The target was the phosphocarrier protein NPr from Alphaproteobacteria, possibly a single domain of it. Its site combined a helical patch rich in leucine and methionine, a neighboring strand, and acidic residues around the rim.

Target sequence: MPTRRFEIVNEKGLHARASARFVETVELFDARARVARDGLVAEGDSLMGLLMLTASRGTTIEVEASGAEAEAMLDALGELIATRFGEEM

Starting antibody Fv: VH: QVQLQQSGPRLVRPSQTLSLTCAISGDSVTTIGAIWSWIRQSPSRGLEWLGRTFYYEEWYNDYAVSVKSRITVNPDTSRNQFTLQLNSVTPEDTALYYCARSSPSRRYFTSNYFEYWGQGTLVTVSS VL: QSALTQPASVSGSPGQSITISCTGTSSDVRLRRYVNWYQQHPDKAPKVLLYEDSKRPSGVSSRFSGSKSGNTASLTISGLQAEDQADYHCSSRLRSNSWVFGGGTKLTVL

This is the structural model for those sequences.
């Protein structure tokens, strides 16, 4: 199962809007994401789970993907994070 | 320690709105990680999750597709409770209604289960 | 009826082991999503027995065990006792942040 690490770079981190964008991105693909931060684990399609990770700017999340489009989903998530979830800061 | 106490009418006429209340003790409706749901049970459908509300910086709702056009679940922080409204009911909405609380497991937010349940309210929809 | 299929009934004698199955019928219930199990005695609300396929909450007897293989989850009750006579429900999360329950299984202890 492919796994990638992403550094959170937007000022607010995985707050409500960023987490919603993450969920939306995961749901575009025939794939699953498990998202880990410092021993906490959430499903990538769970808004409450992602919020509870409390991944602030500068933290690293690990995303383990599975399913037919796992690599494509990870590529899209990487781009989403690198572009600050579409936020200016 | 968490207890859920339900209240509301037992008989509702077709086309009216079904309204139920779930009062919370031993916890707060705004507790981070807590998820407040309505679930109903009937002989023909079994247990059926209807919808939920939870708080994280703001309020969130999710509803089952089967009732999404008719359902509202609202928190009431001042009374520490949450409510179910189901509009335009038909006899097929006759069921035993439960409120329930769930939360993620301590380190794994990948699933949760309904740990605390109200006592149940049998609602009959009939002329 | 539901995306999760359970047998309508199962029976066993005191001291025996029995297994109740729960099978997903669509892609919405797949190996990657956890299954929970609930016990329900007459006129009472359901009580959680197992979560995350096989984990027991505090206070649940080790006679209750769970497993999942492929698209089927199983609840096993060993050392069957009269008080185990109840309805048993499986549940799982759906993609759209919602839950589904199986149709339920009535266990009779003979």
């Amino acid at each position: 199962m492919p796994t990638r690490r992403f550094e959170i770079v937007n000022e607010k981190g995985l707050h409500a809007r960023a987490s919603a964008r993450f969920v939306e991105t995961v749901e575009l693909f025939d794939a699953r994401a498990r998202v880990a931060r410092d021993g906490l684990v959430a499903e990538g399609d769970s808004l409450m789970g992602l919020l509870m990770l409390t991944a602030s700017r500068g933290t690293t999340i690990e995303v383990e993907a599975s399913g037919a489009e796992a690599e494509a989903m990870l590529d899209a998530l990487g781009e989403l994070i690198a572009t600050r979830f579409g936020e200016e800061m | 320690q968490v207890q859920l106490q339900q209240s509301g009418p037992r008989l509702v006429r077709p086309s009216q709105t079904l309204s139920l209340t779930c009062a919370i003790s031993g916890d707060s409706v705004t507790t981070i990680g807590a998820i407040w749901s309505w679930i109903r049970q009937s002989p023909s459908r079994g247990l059926e999750w209807l919808g939920r509300t939870f708080y994280y910086e703001e309020w969130y709702n999710d509803y089952a597709v089967s009732v999404k056009s008719r359902i509202t679940v609202n928190p009431d922080t001042s009374r520490n409770q949450f409510t179910l409204q189901l509009n335009s009911v038909t006899p097929e909405d006759t069921a035993l209604y439960y409120c329930a609380r769930s939360s993620p497991s301590r380190r794994y937010f990948t699933s949760n289960y309904f740990e605390y349940w109200g006592q149940g309210t049998l609602v009959t929809v009939s002329s | 009826q539901s995306a999760l299929t359970q047998p309508a009934s199962v029976s066993g004698s005191p001291g025996q082991s029995i297994t109740i199955s729960c099978t997903g019928t669509s892609s919405d219930v797949r190996l990657r999503r956890y299954v929970n199990w609930y016990q329900q005695h007459p006129d009472k609300a359901p009580k959680v027995l197992l979560y995350e396929d096989s984990k027991r909450p505090s206070g649940v007897s080790s006679r209750f065990s769970g497993s999942k293989s492929g698209n089927t989850a199983s609840l096993t009750i060993s050392g069957l006792q009269a008080e185990d006579q109840a309805d048993y429900h499986c549940s799982s999360r759906l993609r759209s942040n919602s839950w589904v329950f199986g149709g339920g299984t009535k266990l009779t202890v003979l």

All structures and binding effects reported here were predicted by computation, and none was measured in a laboratory. Residues are numbered sequentially along each chain, not by an antibody scheme.

In the starting design, heavy Ile35, Phe54, Tyr56, Tyr60 and Pro104 covered the helical patch around target Leu47, Met48, Leu51 and Met52. Heavy Tyr108, Phe109 and Thr110 met the strand around target Val41, while light Arg33 and Arg93 formed salt bridges with target Asp45.

With heavy Ala34→Ile and Phe109→His engineered into it, the binder was predicted to be a looser partner than the starting design. Heavy Ala34, in CDR-H1, had only grazed target Met48. Heavy Phe109, in CDR-H3, had rested against target Leu40, Ala42 and Met52 and shared a backbone hydrogen bond with target Val41. The variant could not be placed reliably on the target. A polar imidazole probably suited that nonpolar surface less well, although the two edits were not separated.

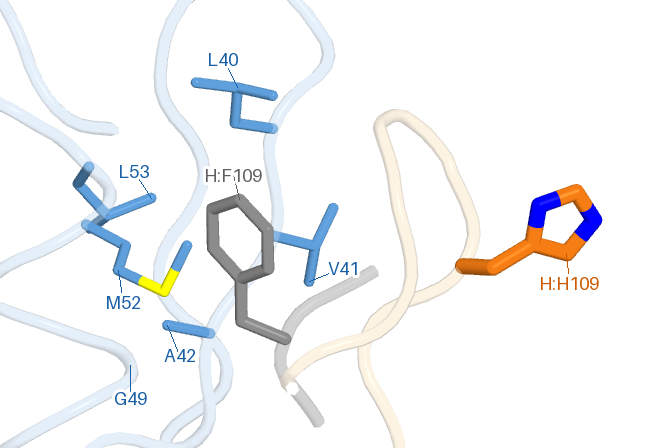
Heavy Phe109→His is overlaid on the earlier pose, with the old side chain gray, the new one orange, and target residues including Leu40, Ala42 and Met52 blue. These views use one predicted model apiece and draw its polar contacts as dashes; the text goes by what most predictions agree on, which may be fewer bonds.

Against the target, the heavy Ile35→Ala variant performed better in the predictions than the starting design. Isoleucine at this CDR-H1 position had pressed against target Met48, whereas alanine scarcely reached it. Since less contact accompanied a better result, the branched side chain may have crowded the methionine or kept nearby loops from settling. This variant became the running best.

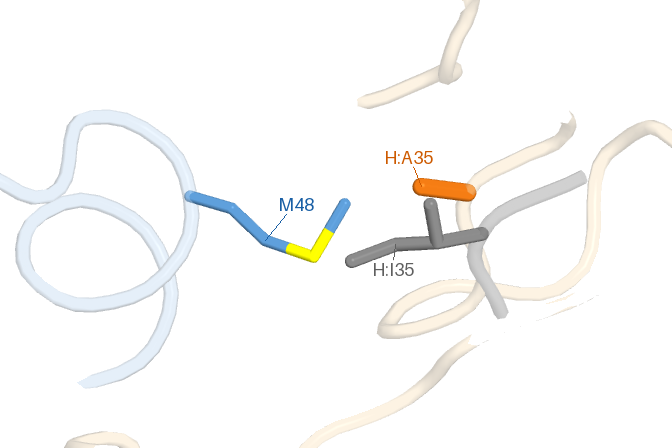
Heavy Ile35→Ala is shown beside target Met48.

With heavy Phe54→Glu, affinity for the target was expected to decrease sharply. The phenyl ring, in CDR-H2, had lain against target Leu47 and Met48, and the glutamate variant had no dependable binding orientation. A carboxylate is costly to strip of water, and these nonpolar side chains presumably offered nothing in return.

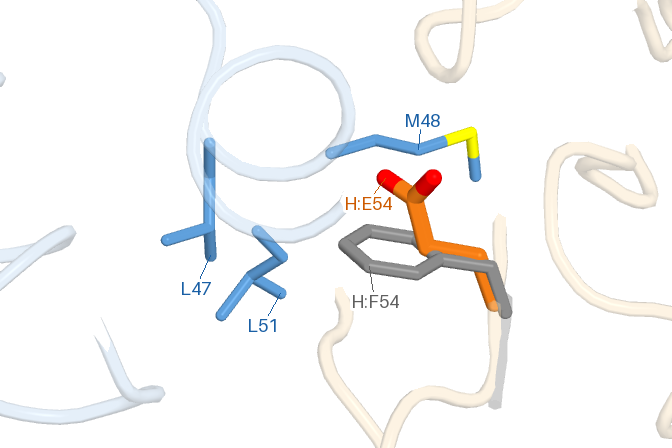
Heavy Phe54→Glu is overlaid on the earlier pose near target Leu47, Met48 and Leu51.

Introducing heavy Phe54→Met and Tyr108→Trp made the binder a far looser predicted partner. The edits replaced the ring beside target Leu47 and Met48 and enlarged the CDR-H3 residue that touched target Val41. The resulting complex was too uncertain for its contacts to be read. Flexible methionine may have substituted poorly for a flat ring, or tryptophan may have been too bulky beside the strand.

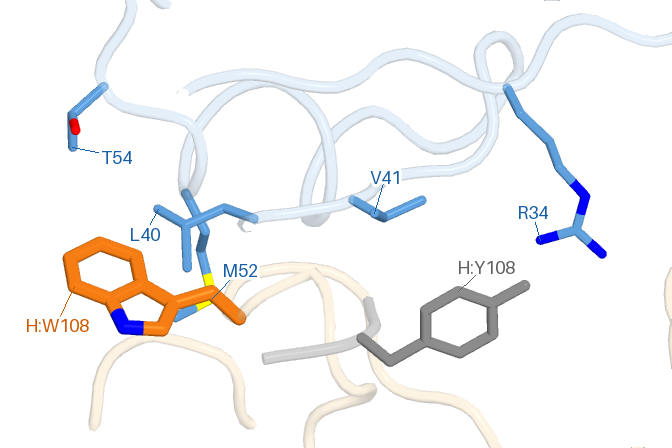
Heavy Tyr108→Trp is overlaid on the earlier pose near target Arg34, Leu40 and Val41.

The heavy Phe109→Asn variant was computed to perform worse than the running best. Phenylalanine had bridged target Leu40, Val41 and Ala42 on the strand and target Gly49, Met52 and Leu53 on the helix. Asparagine merely brushed target Val41. The backbone hydrogen bonds from heavy residues 107 and 109 to that valine disappeared, as did packing between light Arg32 and target Arg32. A new hydrogen bond from light Asn97 to the backbone of target Leu47 evidently did not make up for the missing hydrophobic anchor.

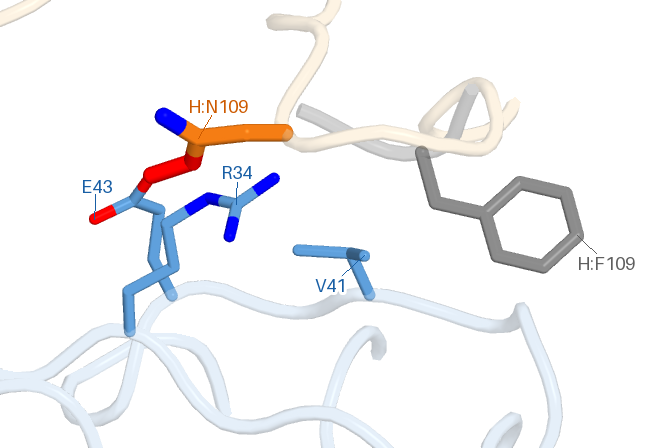
Heavy Phe109→Asn is shown near target Arg34, Val41 and Glu43, with the old binder overlaid on the new pose.

In the case of heavy Phe109→Gly, predicted affinity fell steeply. Glycine left no side chain to fill the space between the target's strand and helix, and no reliable complex emerged. Together with the asparagine result, this suggested that the position needed nonpolar bulk. Added backbone flexibility may also have unsettled the pairing with target Val41.

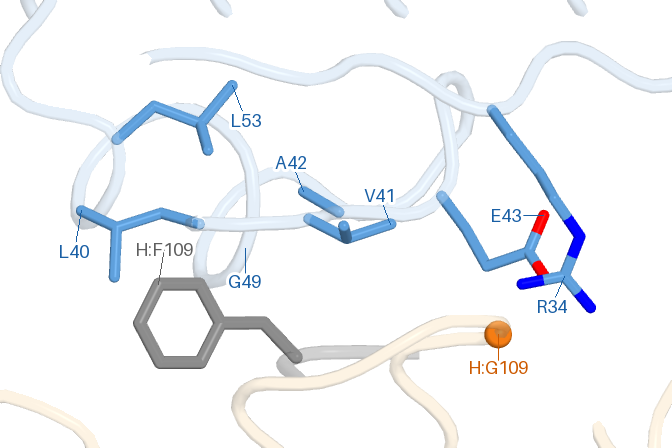
Heavy Phe109→Gly is overlaid on the earlier pose near target Leu40, Val41, Ala42, Gly49 and Leu53.

Once heavy Ala35→Thr was introduced, the binder was modelled as a much looser partner. Alanine had made only glancing contact with target Met48, and with threonine the binder's placement became uncertain. Size alone could not explain this, because the larger isoleucine had been accommodated in the starting design. Threonine may have combined awkward branching with a hydroxyl that lacked a partner in nonpolar surroundings.

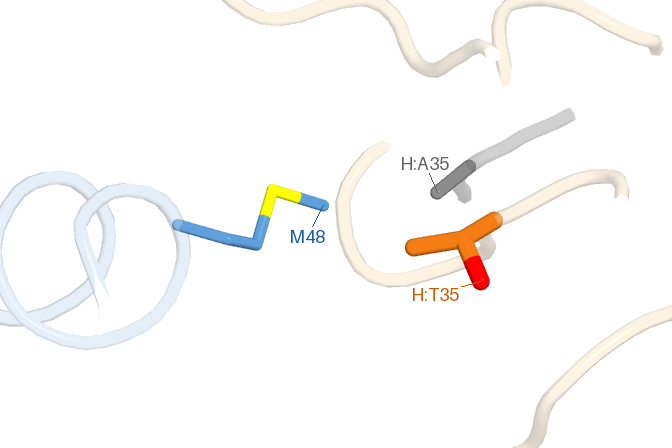
Heavy Ala35→Thr is shown beside target Met48.

Against the target, the variant with heavy Glu57→Asp and light Arg93→Lys was predicted to fare worse than the running best. Neither acid at heavy position 57, in CDR-H2, touched the target consistently. In CDR-L3, lysine retained arginine's salt bridge, packing and backbone hydrogen bond with target Asp45. Elsewhere, hydrogen bonds from light Tyr34 to target Arg34 and from light Arg95 to the backbone of target Phe29 were lost, while light Asn97 gained one to the backbone of target Leu47. Contacts at the edited positions did not explain the decline.

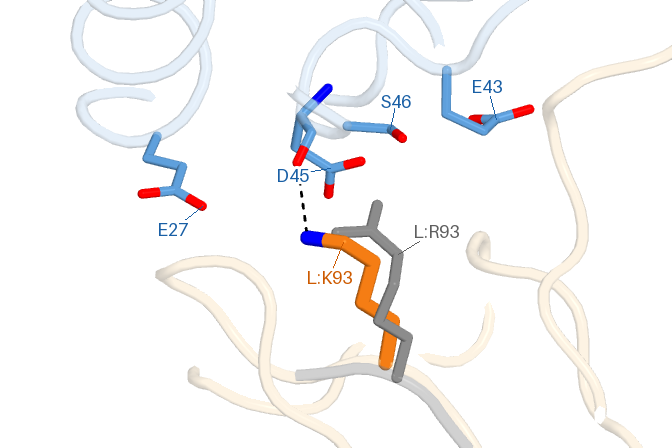
Light Arg93→Lys is shown with target Glu27, Glu43, Asp45 and Ser46.

With heavy Tyr56→Leu and light Arg95→Trp, affinity was expected to drop substantially. Heavy Tyr56, in CDR-H2, had leaned on target Leu51 and hydrogen-bonded to its backbone. Light Arg95, in CDR-L3, had lain along target Glu27 and bonded to the backbones of target Glu27 and Phe29. The variant yielded no trustworthy arrangement. Tryptophan probably could not match arginine's reach and hydrogen bonding, but losing the aromatic ring at heavy position 56 could also have been responsible.

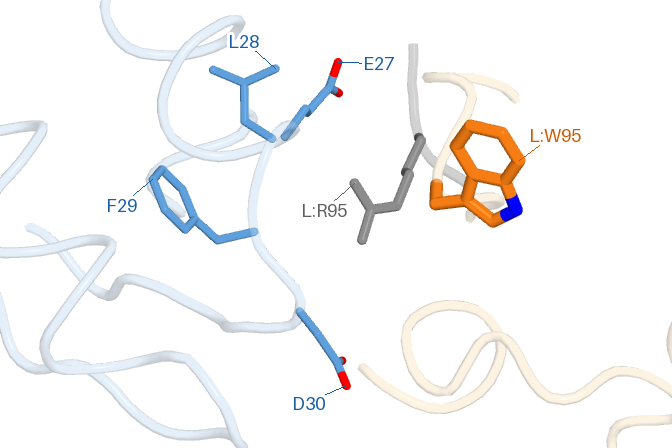
Light Arg95→Trp is overlaid on the earlier pose near target Glu27, Leu28, Phe29 and Asp30.

Engineering in heavy Phe54→Leu gave a far looser partner in the predictions. The ring's packing against target Leu47 and Met48 gave way to a poorly defined complex, even though leucine is also hydrophobic. Alongside the glutamate and methionine variants, this implied that the flat aromatic shape mattered as well as nonpolar character.

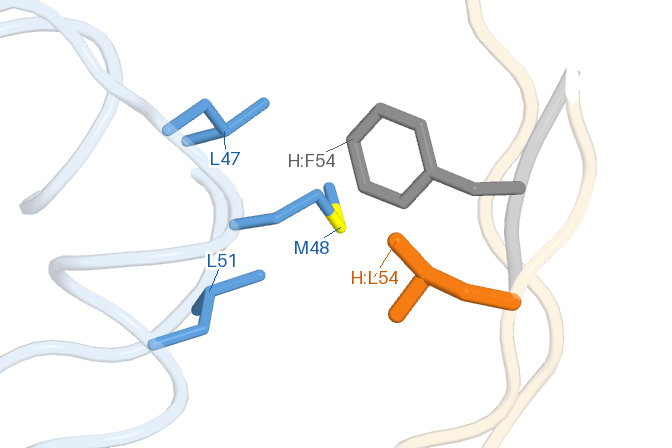
Heavy Phe54→Leu is shown with target Leu47, Met48 and Leu51.

The variant with heavy Tyr56→Phe and light Arg93→Glu was computed to perform about on par with the running best. Phenylalanine gave up the hydrogen bond to the backbone of target Leu51 but contacted both target Leu51 and Met52. Light Glu93 no longer engaged target Asp45, as expected for like charges. Hydrogen bonds from light Tyr34 to target Arg34 and from light Arg95 to the backbone of target Glu27 also vanished. Either these polar contacts contributed little or the new packing offset their loss. Neither edit was carried forward.

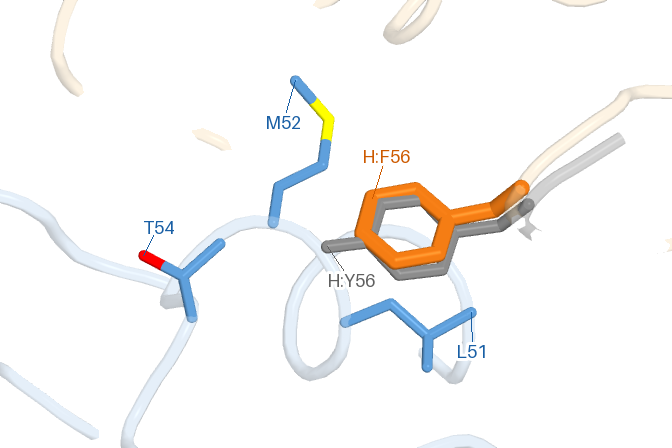
Heavy Tyr56→Phe is shown with target Leu51, Met52 and Thr54.

Following heavy Tyr56→His and light Tyr34→Asp, predicted affinity increased. Histidine, like phenylalanine, lay against target Leu51 and Met52 without tyrosine's backbone hydrogen bond. In CDR-L1, light Tyr34 had packed and hydrogen-bonded with target Arg34, whereas aspartate made no lasting contact. A compact ring may have fitted the helix better, or aspartate may have helped through longer-range electrostatics, but neither edit was tested alone. Both entered the running best.

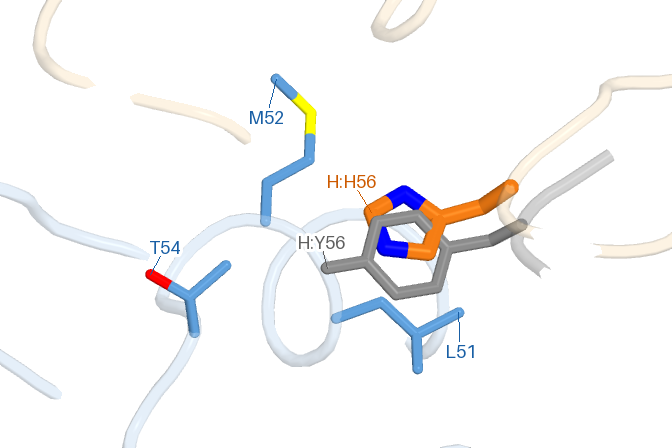
Heavy Tyr56→His is shown with target Leu51, Met52 and Thr54.

With heavy Tyr108→Pro and light Arg93→Lys built in, the binder was expected to be a looser partner. Heavy Tyr108 had contacted target Arg34, Val41 and Glu43 and hydrogen-bonded to the glutamate, but proline reached only the valine. Light Arg93 had formed salt bridges with target Glu43 and Asp45 and touched target Ser46, whereas lysine engaged only the aspartate. Heavy Arg107 lost its backbone bond to target Val41 and heavy Phe109 lost contact with target Leu53, although light Arg30 now touched target Asp30. A weaker hold on the strand was a plausible cause, and either edit could have contributed.

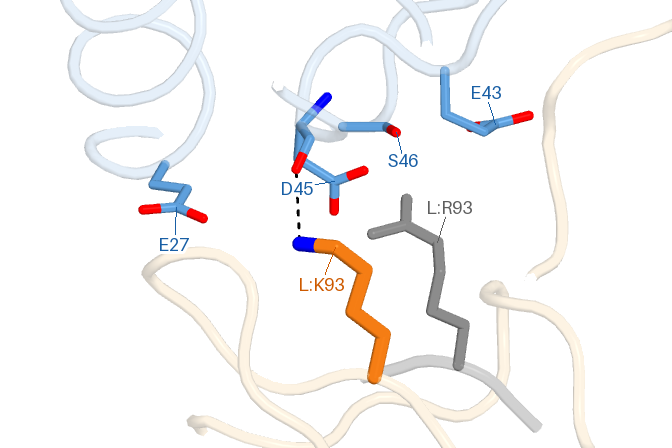
Light Arg93→Lys is shown near target Glu27, Glu43, Asp45 and Ser46.

Against the target, the variant with heavy Thr110→Gly and light Ser27→Thr was predicted to outperform the running best. Heavy Thr110 had contacted target Glu43 and Ser46 and hydrogen-bonded to the glutamate's backbone, while glycine only skimmed target Val41 and Glu43. Light position 27, in CDR-L1, had no stable contact before or after. The contacts did not account for the gain, though glycine might have let CDR-H3 sit more comfortably on the strand. Both edits were carried forward.

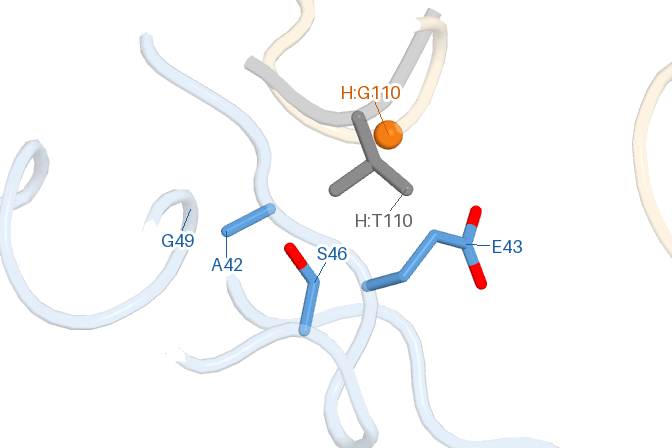
Heavy Thr110→Gly is shown with target Ala42, Glu43, Ser46 and Gly49.

In the case of heavy Tyr108→Pro with light Arg32→Tyr, computed affinity decreased greatly. Proline contacted target Arg34, Val41, Ala42 and Glu43 but lacked tyrosine's hydrogen bond to the glutamate. Backbone pairing shifted, with heavy Arg107 releasing target Val41 and heavy Phe109 bonding to target Glu43. In CDR-L1, light Arg32 had formed a salt bridge with target Asp30 and touched target Ala31. The tyrosine replacing it met target Arg32 through packing and a backbone hydrogen bond. The new contacts apparently could not replace the polar ones lost across the two positions.

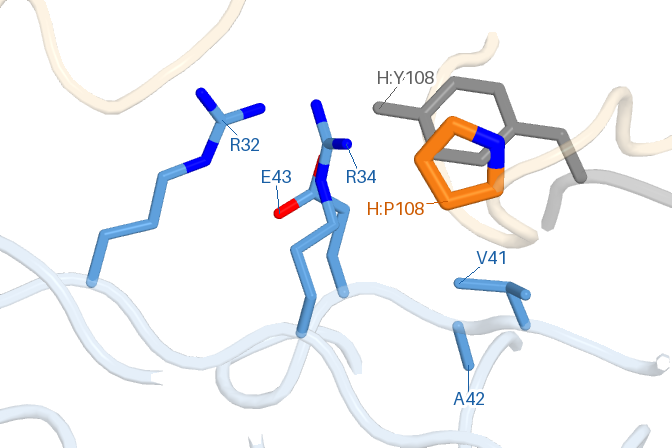
Heavy Tyr108→Pro is shown with target Arg32, Arg34, Val41, Ala42 and Glu43.

Adding heavy Gly110→Tyr and light Arg32→Gln produced a much looser predicted partner. Where glycine had grazed the strand, tyrosine found no consistent contact, and neighboring heavy Tyr108 lost its packing and hydrogen bond with target Glu43. Light Gln32 made a backbone hydrogen bond to target Arg32 but gave up the salt bridge to target Asp30. Light Arg93 gained a salt bridge with target Glu43 and contact with target Ser46. Bulk in CDR-H3, lost charge in CDR-L1, or both may have caused the decline.

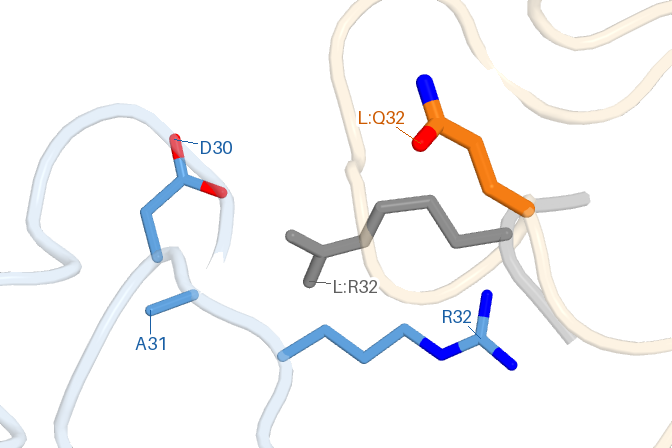
Light Arg32→Gln is shown with target Asp30, Ala31 and Arg32.

The best design overall carried heavy Ile35→Ala, Tyr56→His and Thr110→Gly with light Ser27→Thr and Tyr34→Asp. Its predicted binding ranked far above that of the starting design, and its interface was modelled with confidence.

Final sequence: VH: QVQLQQSGPRLVRPSQTLSLTCAISGDSVTTIGAAWSWIRQSPSRGLEWLGRTFYHEEWYNDYAVSVKSRITVNPDTSRNQFTLQLNSVTPEDTALYYCARSSPSRRYFGSNYFEYWGQGTLVTVSS VL: QSALTQPASVSGSPGQSITISCTGTSTDVRLRRDVNWYQQHPDKAPKVLLYEDSKRPSGVSSRFSGSKSGNTASLTISGLQAEDQADYHCSSRLRSNSWVFGGGTKLTVL

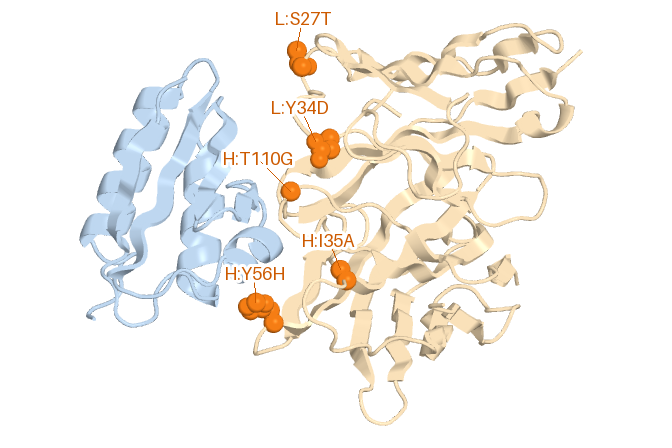
The final complex is shown with the target pale blue, the binder pale orange, and side chains that differ from the start as orange spheres.

Overall, the predictions favored a binder that covered the target's hydrophobic patch with aromatic rings. The clearest needs were heavy Phe54 against target Met48 and heavy Phe109 between strand and helix. Heavy Tyr60 and Pro104, which were never varied, completed the cover along with a ring at heavy position 56, where the tyrosine hydroxyl appeared dispensable. Along the strand, the favored design paired the backbones of heavy Arg107 and Phe109 with target Val41 and bonded heavy Tyr108 to target Glu43. Small residues were preferred beside these anchors: alanine at heavy position 35 and, on the evidence of paired edits, glycine at heavy position 110.

At the acidic rim, the predictions favored light-chain arginines, with light Arg32 at target Asp30, light Arg33 and Arg93 at target Asp45, and light Arg95 at the backbone of target Glu27. None was tested alone, and one variant lost the light Arg93 salt bridge without a net predicted cost. The predictions argued against smaller or polar replacements for either phenylalanine and against branched residues at heavy position 35. With less certainty, they also disfavored proline at heavy position 108, bulk at heavy position 110, and loss of the positive charge at light position 32.